Q: The target is a bacterial DUF4258 domain-containing protein: MARGGEYSIPDSVRDRRGHWIYLTWERWEHIFDEHPEVRDYKHHVFEAIRRGRRFQDSIRPDVYLYYQDRADLPRGNTTVVVVVRFGYNQDATENNFILTAYYVMRRRATSR

The starting design is an 82-residue minibinder: MKKVKLTQDLLFNAMIMLSIVKNGEDEEDVEEFKEIFNGLDKDEQEFIIEMIKDFVENPDKSKKEILKKYFPEEFEEHIKKR

Modelled complex:
Amino acid sequence: MARGGEYSIPDSVRDRRGHWIYLTWERWEHIFDEHPEVRDYKHHVFEAIRRGRRFQDSIRPDVYLYYQDRADLPRGNTTVVVVVRFGYNQDATENNFILTAYYVMRRRATSR
Amino acid sequence: MKKVKLTQDLLFNAMIMLSIVKNGEDEEDVEEFKEIFNGLDKDEQEFIIEMIKDFVENPDKSKKEILKKYFPEEFEEHIKKR
């Protein structure tokens, strides 16, 4: 049962560069179907966009992968990944949306 | 002969490192690169150095071409997911 009212995660978030990025119902449903481990952690998706680093996809130049390391992920995963397509409407306003999200494991040395 | 086990986590970190090599500018980028690199074992570090050297020495090659060369099976698997 969706509880989208009073305490729902916002349907858009602003990244560190000032871009507005939105999540459609259809894309969130896709995330649930393909990556059910993310279902109870929608806030991981928005936090990775809000505060994470990003890099351009190796194939699609209009796609960026946002990522954020977290200690509380299941099955040894260390990192939330959110895939975002950047684009423009006919009137030249931005049209940026979340394609998918998932967890990965990656290694890093301890920072200090 | 391969001395390194190629994995999806190494591929993910390689994509980040190549992006930083191509577009990195600030202290945060340098620290991210160092954090990844220093978390790799010696054989993985040597493999990554070879890949980065190839990327830098061949400016006409894209990140896609480099990743397909150094992670042929893993990169194909990655792109098939989306």

How does it sit?

A: The structures and binding changes described here are all computed, and none has been observed experimentally. The binder's first helix lays F12, M15 and I16 against a strand surface around target F55 and Y67, while binder N13 hydrogen bonds to target R106 and the backbone of R107. Binder D9, E28, D29, E32, E35 and E44 form salt bridges with the target's arginines. Farther along, binder K64, F75 and I79 gather around target I59. This design is the first baseline.

Q: What happens when the binder takes L10→A and E44→M?

A: The mutant scores far below the baseline. L10 only grazes target R107, but E44 forms a salt bridge with it, and neither replacement keeps a steady contact. Binder E35 picks up R107, while N13 loses its bond to that residue's backbone. The lost charge is a plausible cause, though the edits are not separated.

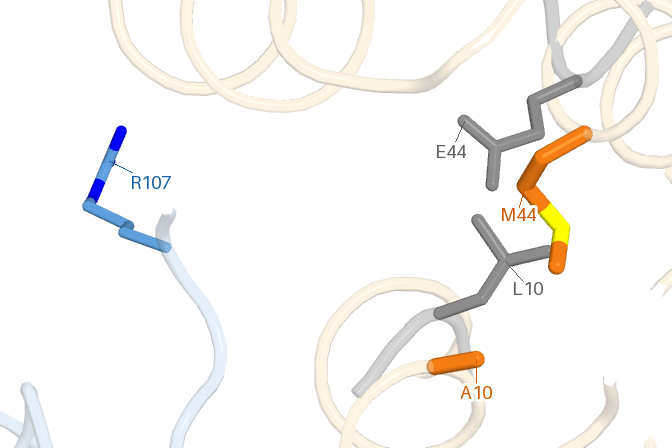
L10→A and E44→M near target R107, with old side chains in gray, new ones in orange and target residues in blue. Throughout, dashed lines are the polar contacts of just the one model drawn; the description keeps to bonds found in a majority of the models.

Q: And S19→A, in the first helix?

A: It is predicted to be neutral, so the baseline stays. Serine brushes target F55 and Q56, and alanine rests against F55. The hydroxyl seems to contribute little.

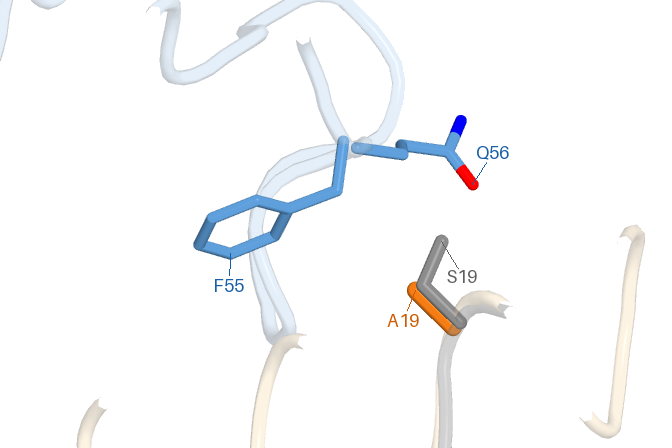
S19→A beside target F55 and Q56.

Q: How does I16→L fare?

A: The calculation strongly disfavors it. Leucine still lies against target F55 and Y67, but binder N13 loses its hydrogen bonds to target R106 and R107, and binder E28 its salt bridge to target R16. New contacts elsewhere do not compensate. Moving the side chain's branch point may change how the helix seats.

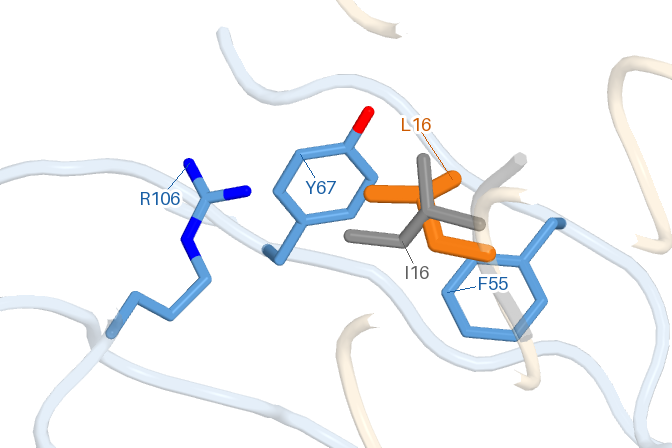
I16→L with target F55, Y67 and R106.

Q: What about G39→S together with H78→F?

A: This mutant ranks higher and becomes the baseline. In the second helix, glycine hardly reaches the target's R107 to A109 loop, whereas serine settles against R107 and R108. In the fifth helix, phenylalanine lightly touches target L65 and Y102, where histidine has no lasting contact. Either edit could help by filling space.

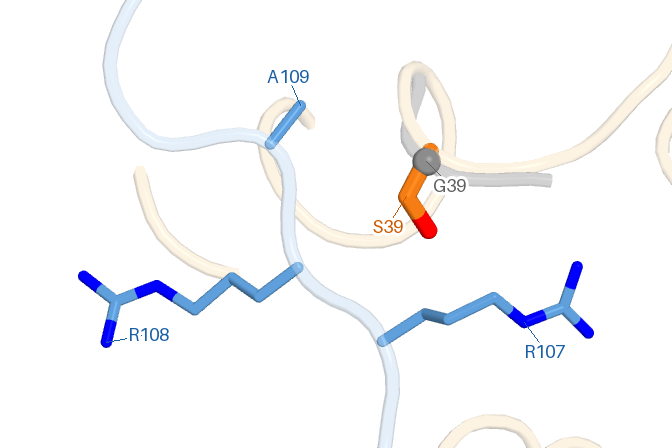
G39→S with target R107, R108 and A109.

Q: With those in place, what do I36→A and L67→M do?

A: Together they are predicted to be strongly deleterious and are dropped. Alanine gives up the light touch of I36 on target R108, and methionine skims target S58 just as leucine does. Binder E35 also loses its backbone bond to target A109. These small changes explain little, though the binder's own packing may suffer.

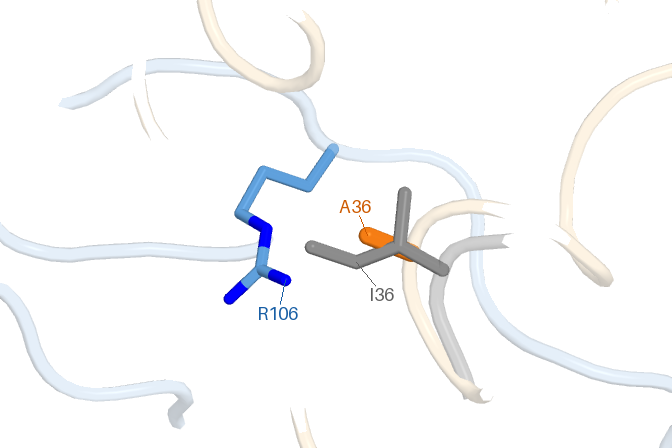
I36→A near target R106.

Q: And E32→D with F75→V?

A: The pair ranks far lower than the baseline. E32, in the second helix, lies against target R53 and Y67, hydrogen bonds to Y67 and forms salt bridges with R106 and R108. The shorter aspartate keeps the Y67 bond and pairs with R53, but loses R106 and R108. Valine gives up the contacts of F75 with target S58 and I59. Both losses of reach may matter.

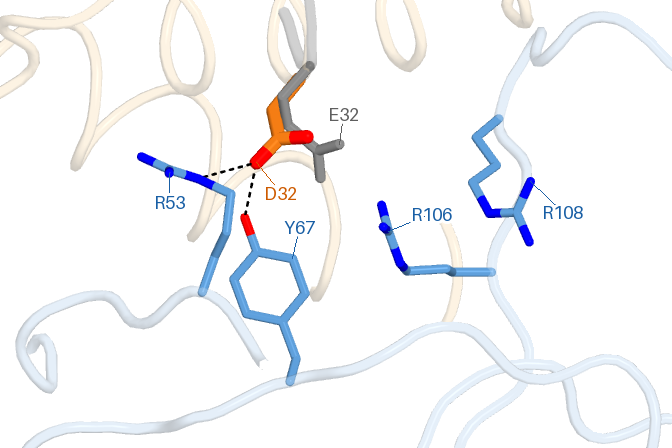
E32→D among target R53, Y67, R106 and R108.

Q: What does R82→E do at the binder's C-terminus?

A: It scores level with the baseline and is not kept. Arginine leans on target Y102. Glutamate does too, adding a hydrogen bond to it and a salt bridge with target R60, but it also sits near the negative charge of target D57. Attraction and repulsion may cancel.

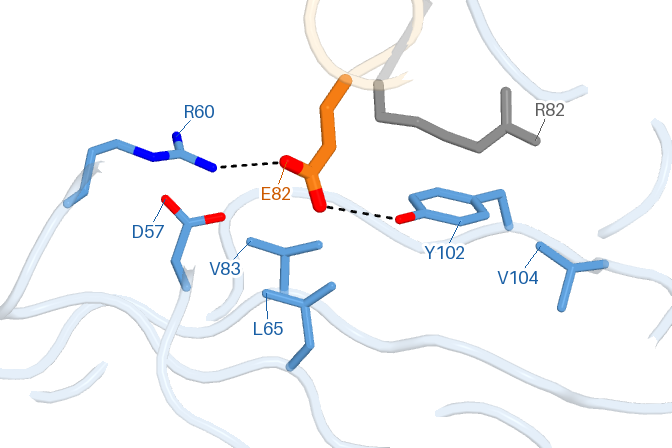
R82→E with target D57, R60, Y102 and their neighbors.

Q: How about L67→Q and F78→Y?

A: The prediction is neutral, leaving the baseline as it is. Light nonpolar touches become hydrogen bonds, from glutamine to target S58 and from tyrosine to target D57. Meanwhile binder K64 leaves target I59, and binder R82 moves from target Y102 toward D57 and R60. Exposed hydrogen bonds compete with water, which may limit their value.

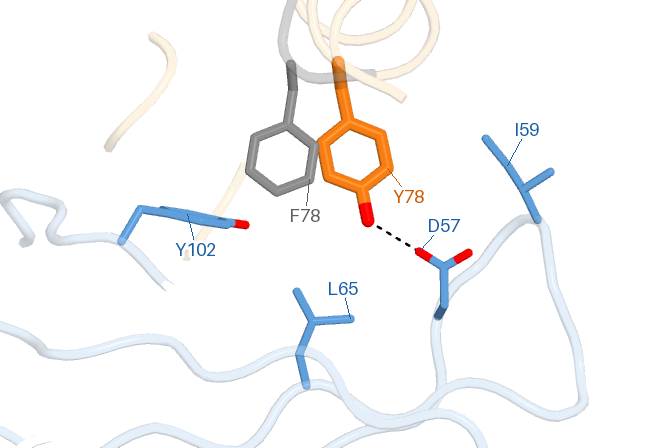
F78→Y with target D57, I59, L65 and Y102.

Q: What comes of E28→K, in the second helix?

A: It is disfavored by the calculation. Glutamate forms salt bridges with target R16 and R53. Lysine forfeits them and puts a positive charge near R16, so this patch appears to prefer an acid.

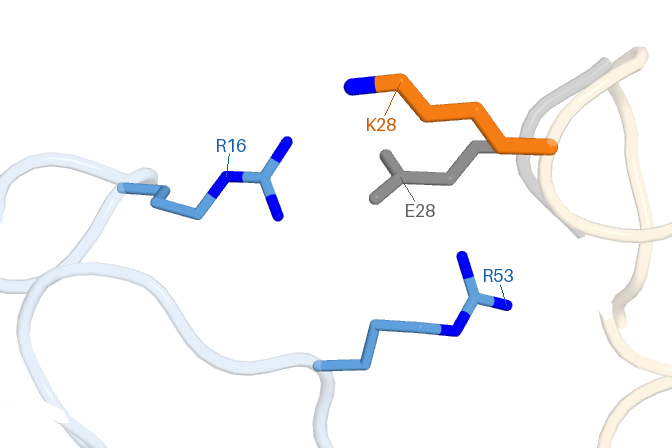
E28→K facing target R16 and R53.

Q: And I16→L, S19→P and E44→M in one mutant?

A: That scores far below the baseline. The binder shifts position, and although leucine keeps the same partners, proline loses target F55 and methionine loses target R107. Binder N13 also lets go of its hydrogen bond to target R106. Proline can disrupt a helix, but I16→L alone is already costly in the starting design, so the blame cannot be divided.

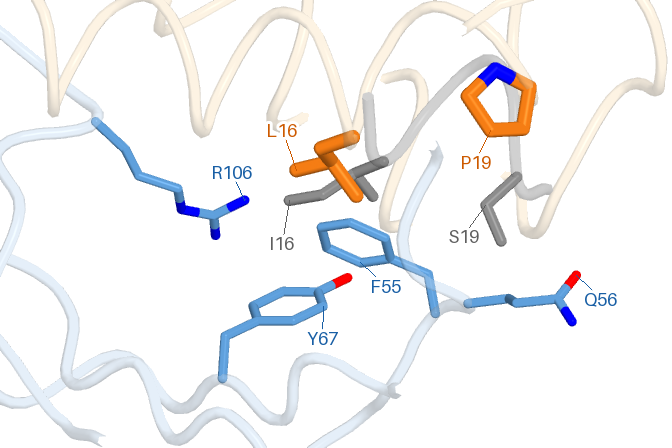
I16→L and S19→P with target F55, Q56, Y67 and R106.

Q: What about N13→Y, I16→F and N38→I?

A: The combination is predicted to be strongly deleterious. In the baseline, N13 bonds to target R106 and R107, I16 sits against target F55, Y67 and R106, and N38 just reaches target A109. The mutant cannot be placed reliably, so its contacts are unknown. The aromatic rings may be too bulky for this face of the helix.

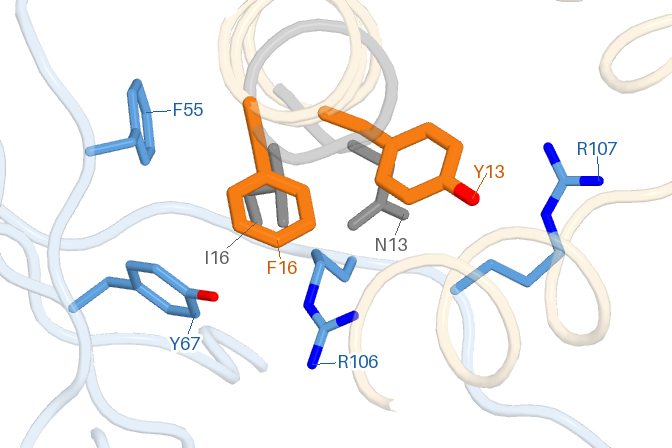
N13→Y and I16→F with target F55, Y67, R106 and R107.

Q: How does R82→K compare?

A: It ranks alongside the baseline, which is unchanged. Lysine keeps the charge but only brushes target Y102, suggesting that arginine's closer contact is worth little.

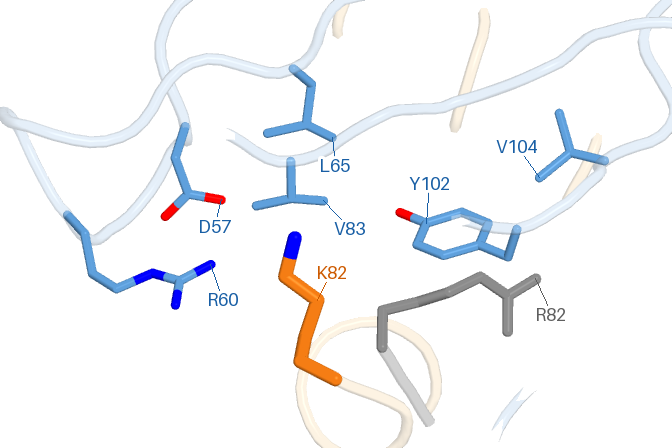
R82→K with target D57, R60, Y102 and surrounding residues.

Q: And N13→Q?

A: This mutant ranks lower. Glutamine makes the same bonds to target R106 and the R107 backbone, but binder D9 loses its salt bridge to R107, and binder E35 its backbone bond to target A109. The extra methylene may nudge the target loop away from those partners.

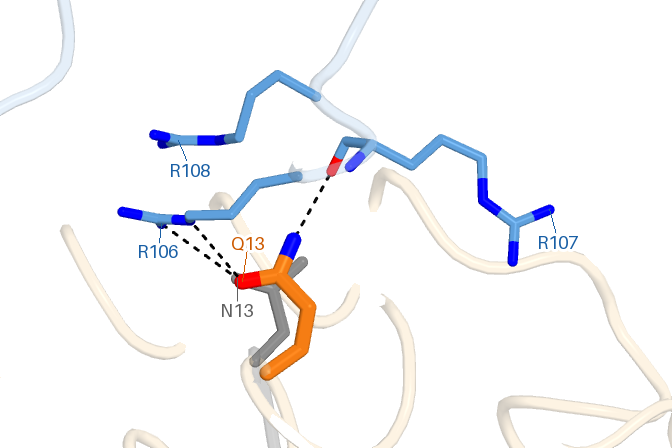
N13→Q against target R106, R107 and R108.

Q: What happens with D29→A and R82→N?

A: They are predicted to be neutral together and are not carried forward. Alanine loses the salt bridge to target R53, but binder D26 takes it up, perhaps covering the loss. Asparagine stays against target Y102 and adds a hydrogen bond to it.

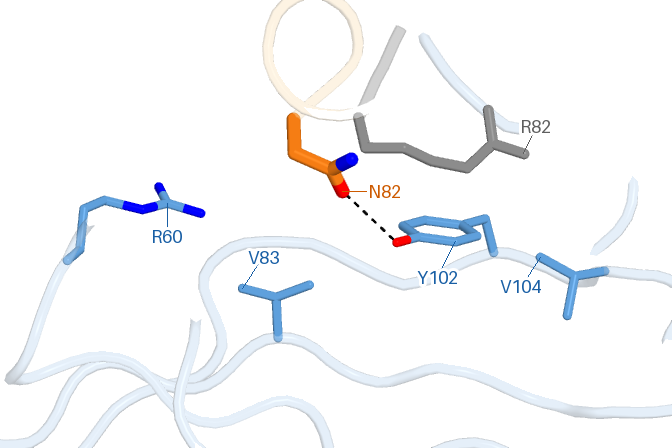
R82→N with target R60, V83, Y102 and V104.

Q: What does I16→Q do?

A: It scores far below the baseline. Isoleucine covers target F55 and Y67, and with glutamine no dependable binding arrangement emerges. A polar amide probably suits this aromatic surface poorly. Since leucine also fares badly, shape seems to matter as well as hydrophobicity.

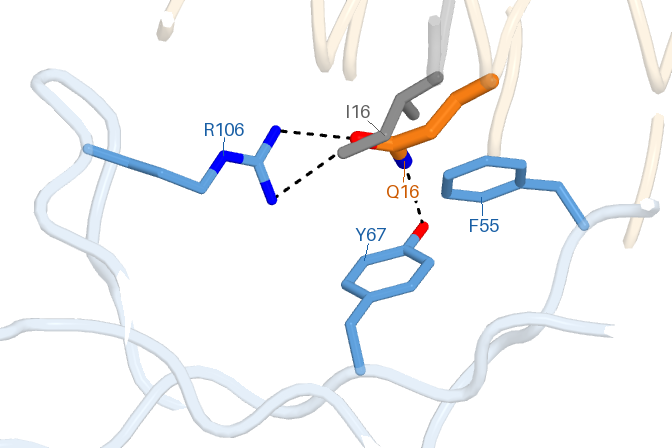
I16→Q with target F55, Y67 and R106.

Q: And F75→T, in the fifth helix?

A: The calculation disfavors it. Phenylalanine rests on target S58 and I59, while threonine, like valine earlier, holds no steady contact. Binder F12 also slips off target Y67. A large side chain seems necessary to span this gap.

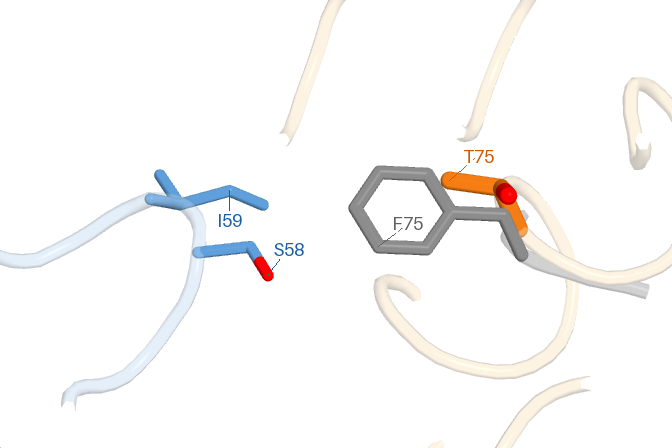
F75→T beside target S58 and I59.

Q: What about R82→Q?

A: It is predicted to be beneficial and joins the baseline. Arginine's packing against target Y102 gives way to a hydrogen bond. Glutamate and asparagine make that bond too, in mutants that show no gain, so it cannot be the whole explanation. Glutamine may combine a suitable length with no charge beside target D57 and R60.

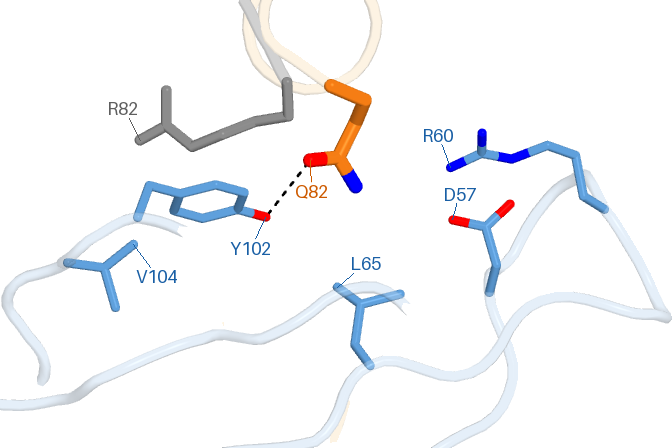
R82→Q with target D57, R60, Y102 and nearby residues.

Q: How do L10→I, E35→D and K63→E fare?

A: The mutant scores above the baseline, and all three edits are kept. E35 offers only a backbone bond to target A109. Aspartate retains it, nestles against target R108 and T110, forms a salt bridge with R108, and hydrogen bonds to T110 and the loop's backbone. I10 grazes target R107 as leucine does, and E63 gives up lysine's bond to the backbone of target Q56. The contacts point to D35, but no mutant isolates it.

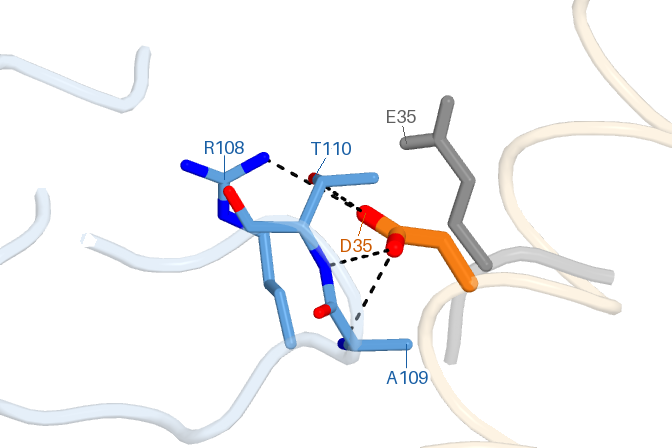
E35→D with target R108, A109 and T110.

Q: Which design is best overall?

A: That last mutant, which ranks far higher than the start and has a confidently predicted interface. It carries L10→I, E35→D, G39→S, K63→E, H78→F and R82→Q, and reads: MKKVKLTQDILFNAMIMLSIVKNGEDEEDVEEFKDIFNSLDKDEQEFIIEMIKDFVENPDKSEKEILKKYFPEEFEEFIKKQ

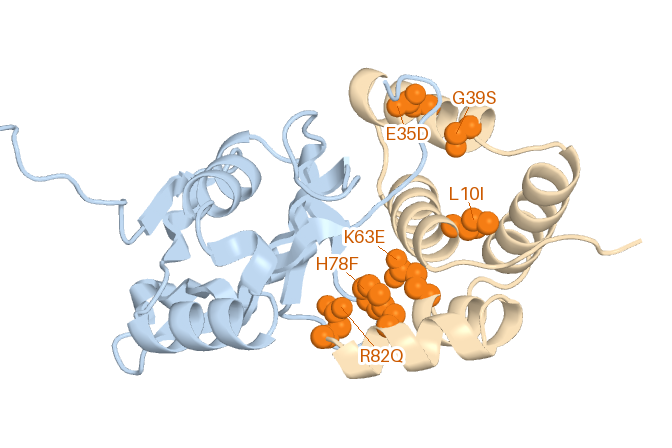
The whole final complex, with the target in pale blue, the binder in pale orange and side chains that differ from the start as orange spheres.

Q: What does this target want from a binder?

A: The predictions favor a closely fitted hydrophobic center over target F55 and Y67, made of binder F12, M15 and I16, with isoleucine preferred over every replacement tried at 16. Beside it, they favor the short amide of binder N13 against target R106 and R107. The large ring of binder F75 suits target S58 and I59.

Around that center, the target's arginines appear to want acids. Binder E28 has the clearest support, while E32 and E44 are replaced only alongside other edits, and D29 seems dispensable. Binder D35 and S39 fit the target's R107 to T110 loop, though each arrives with other edits, and uncharged Q82 is favored by target Y102.

The predictions argue against reshaping binder position 16 or making it polar, lengthening 13, shrinking 75 or putting a positive charge at 28. Extra hydrogen bonds at the rim do not by themselves promise a gain.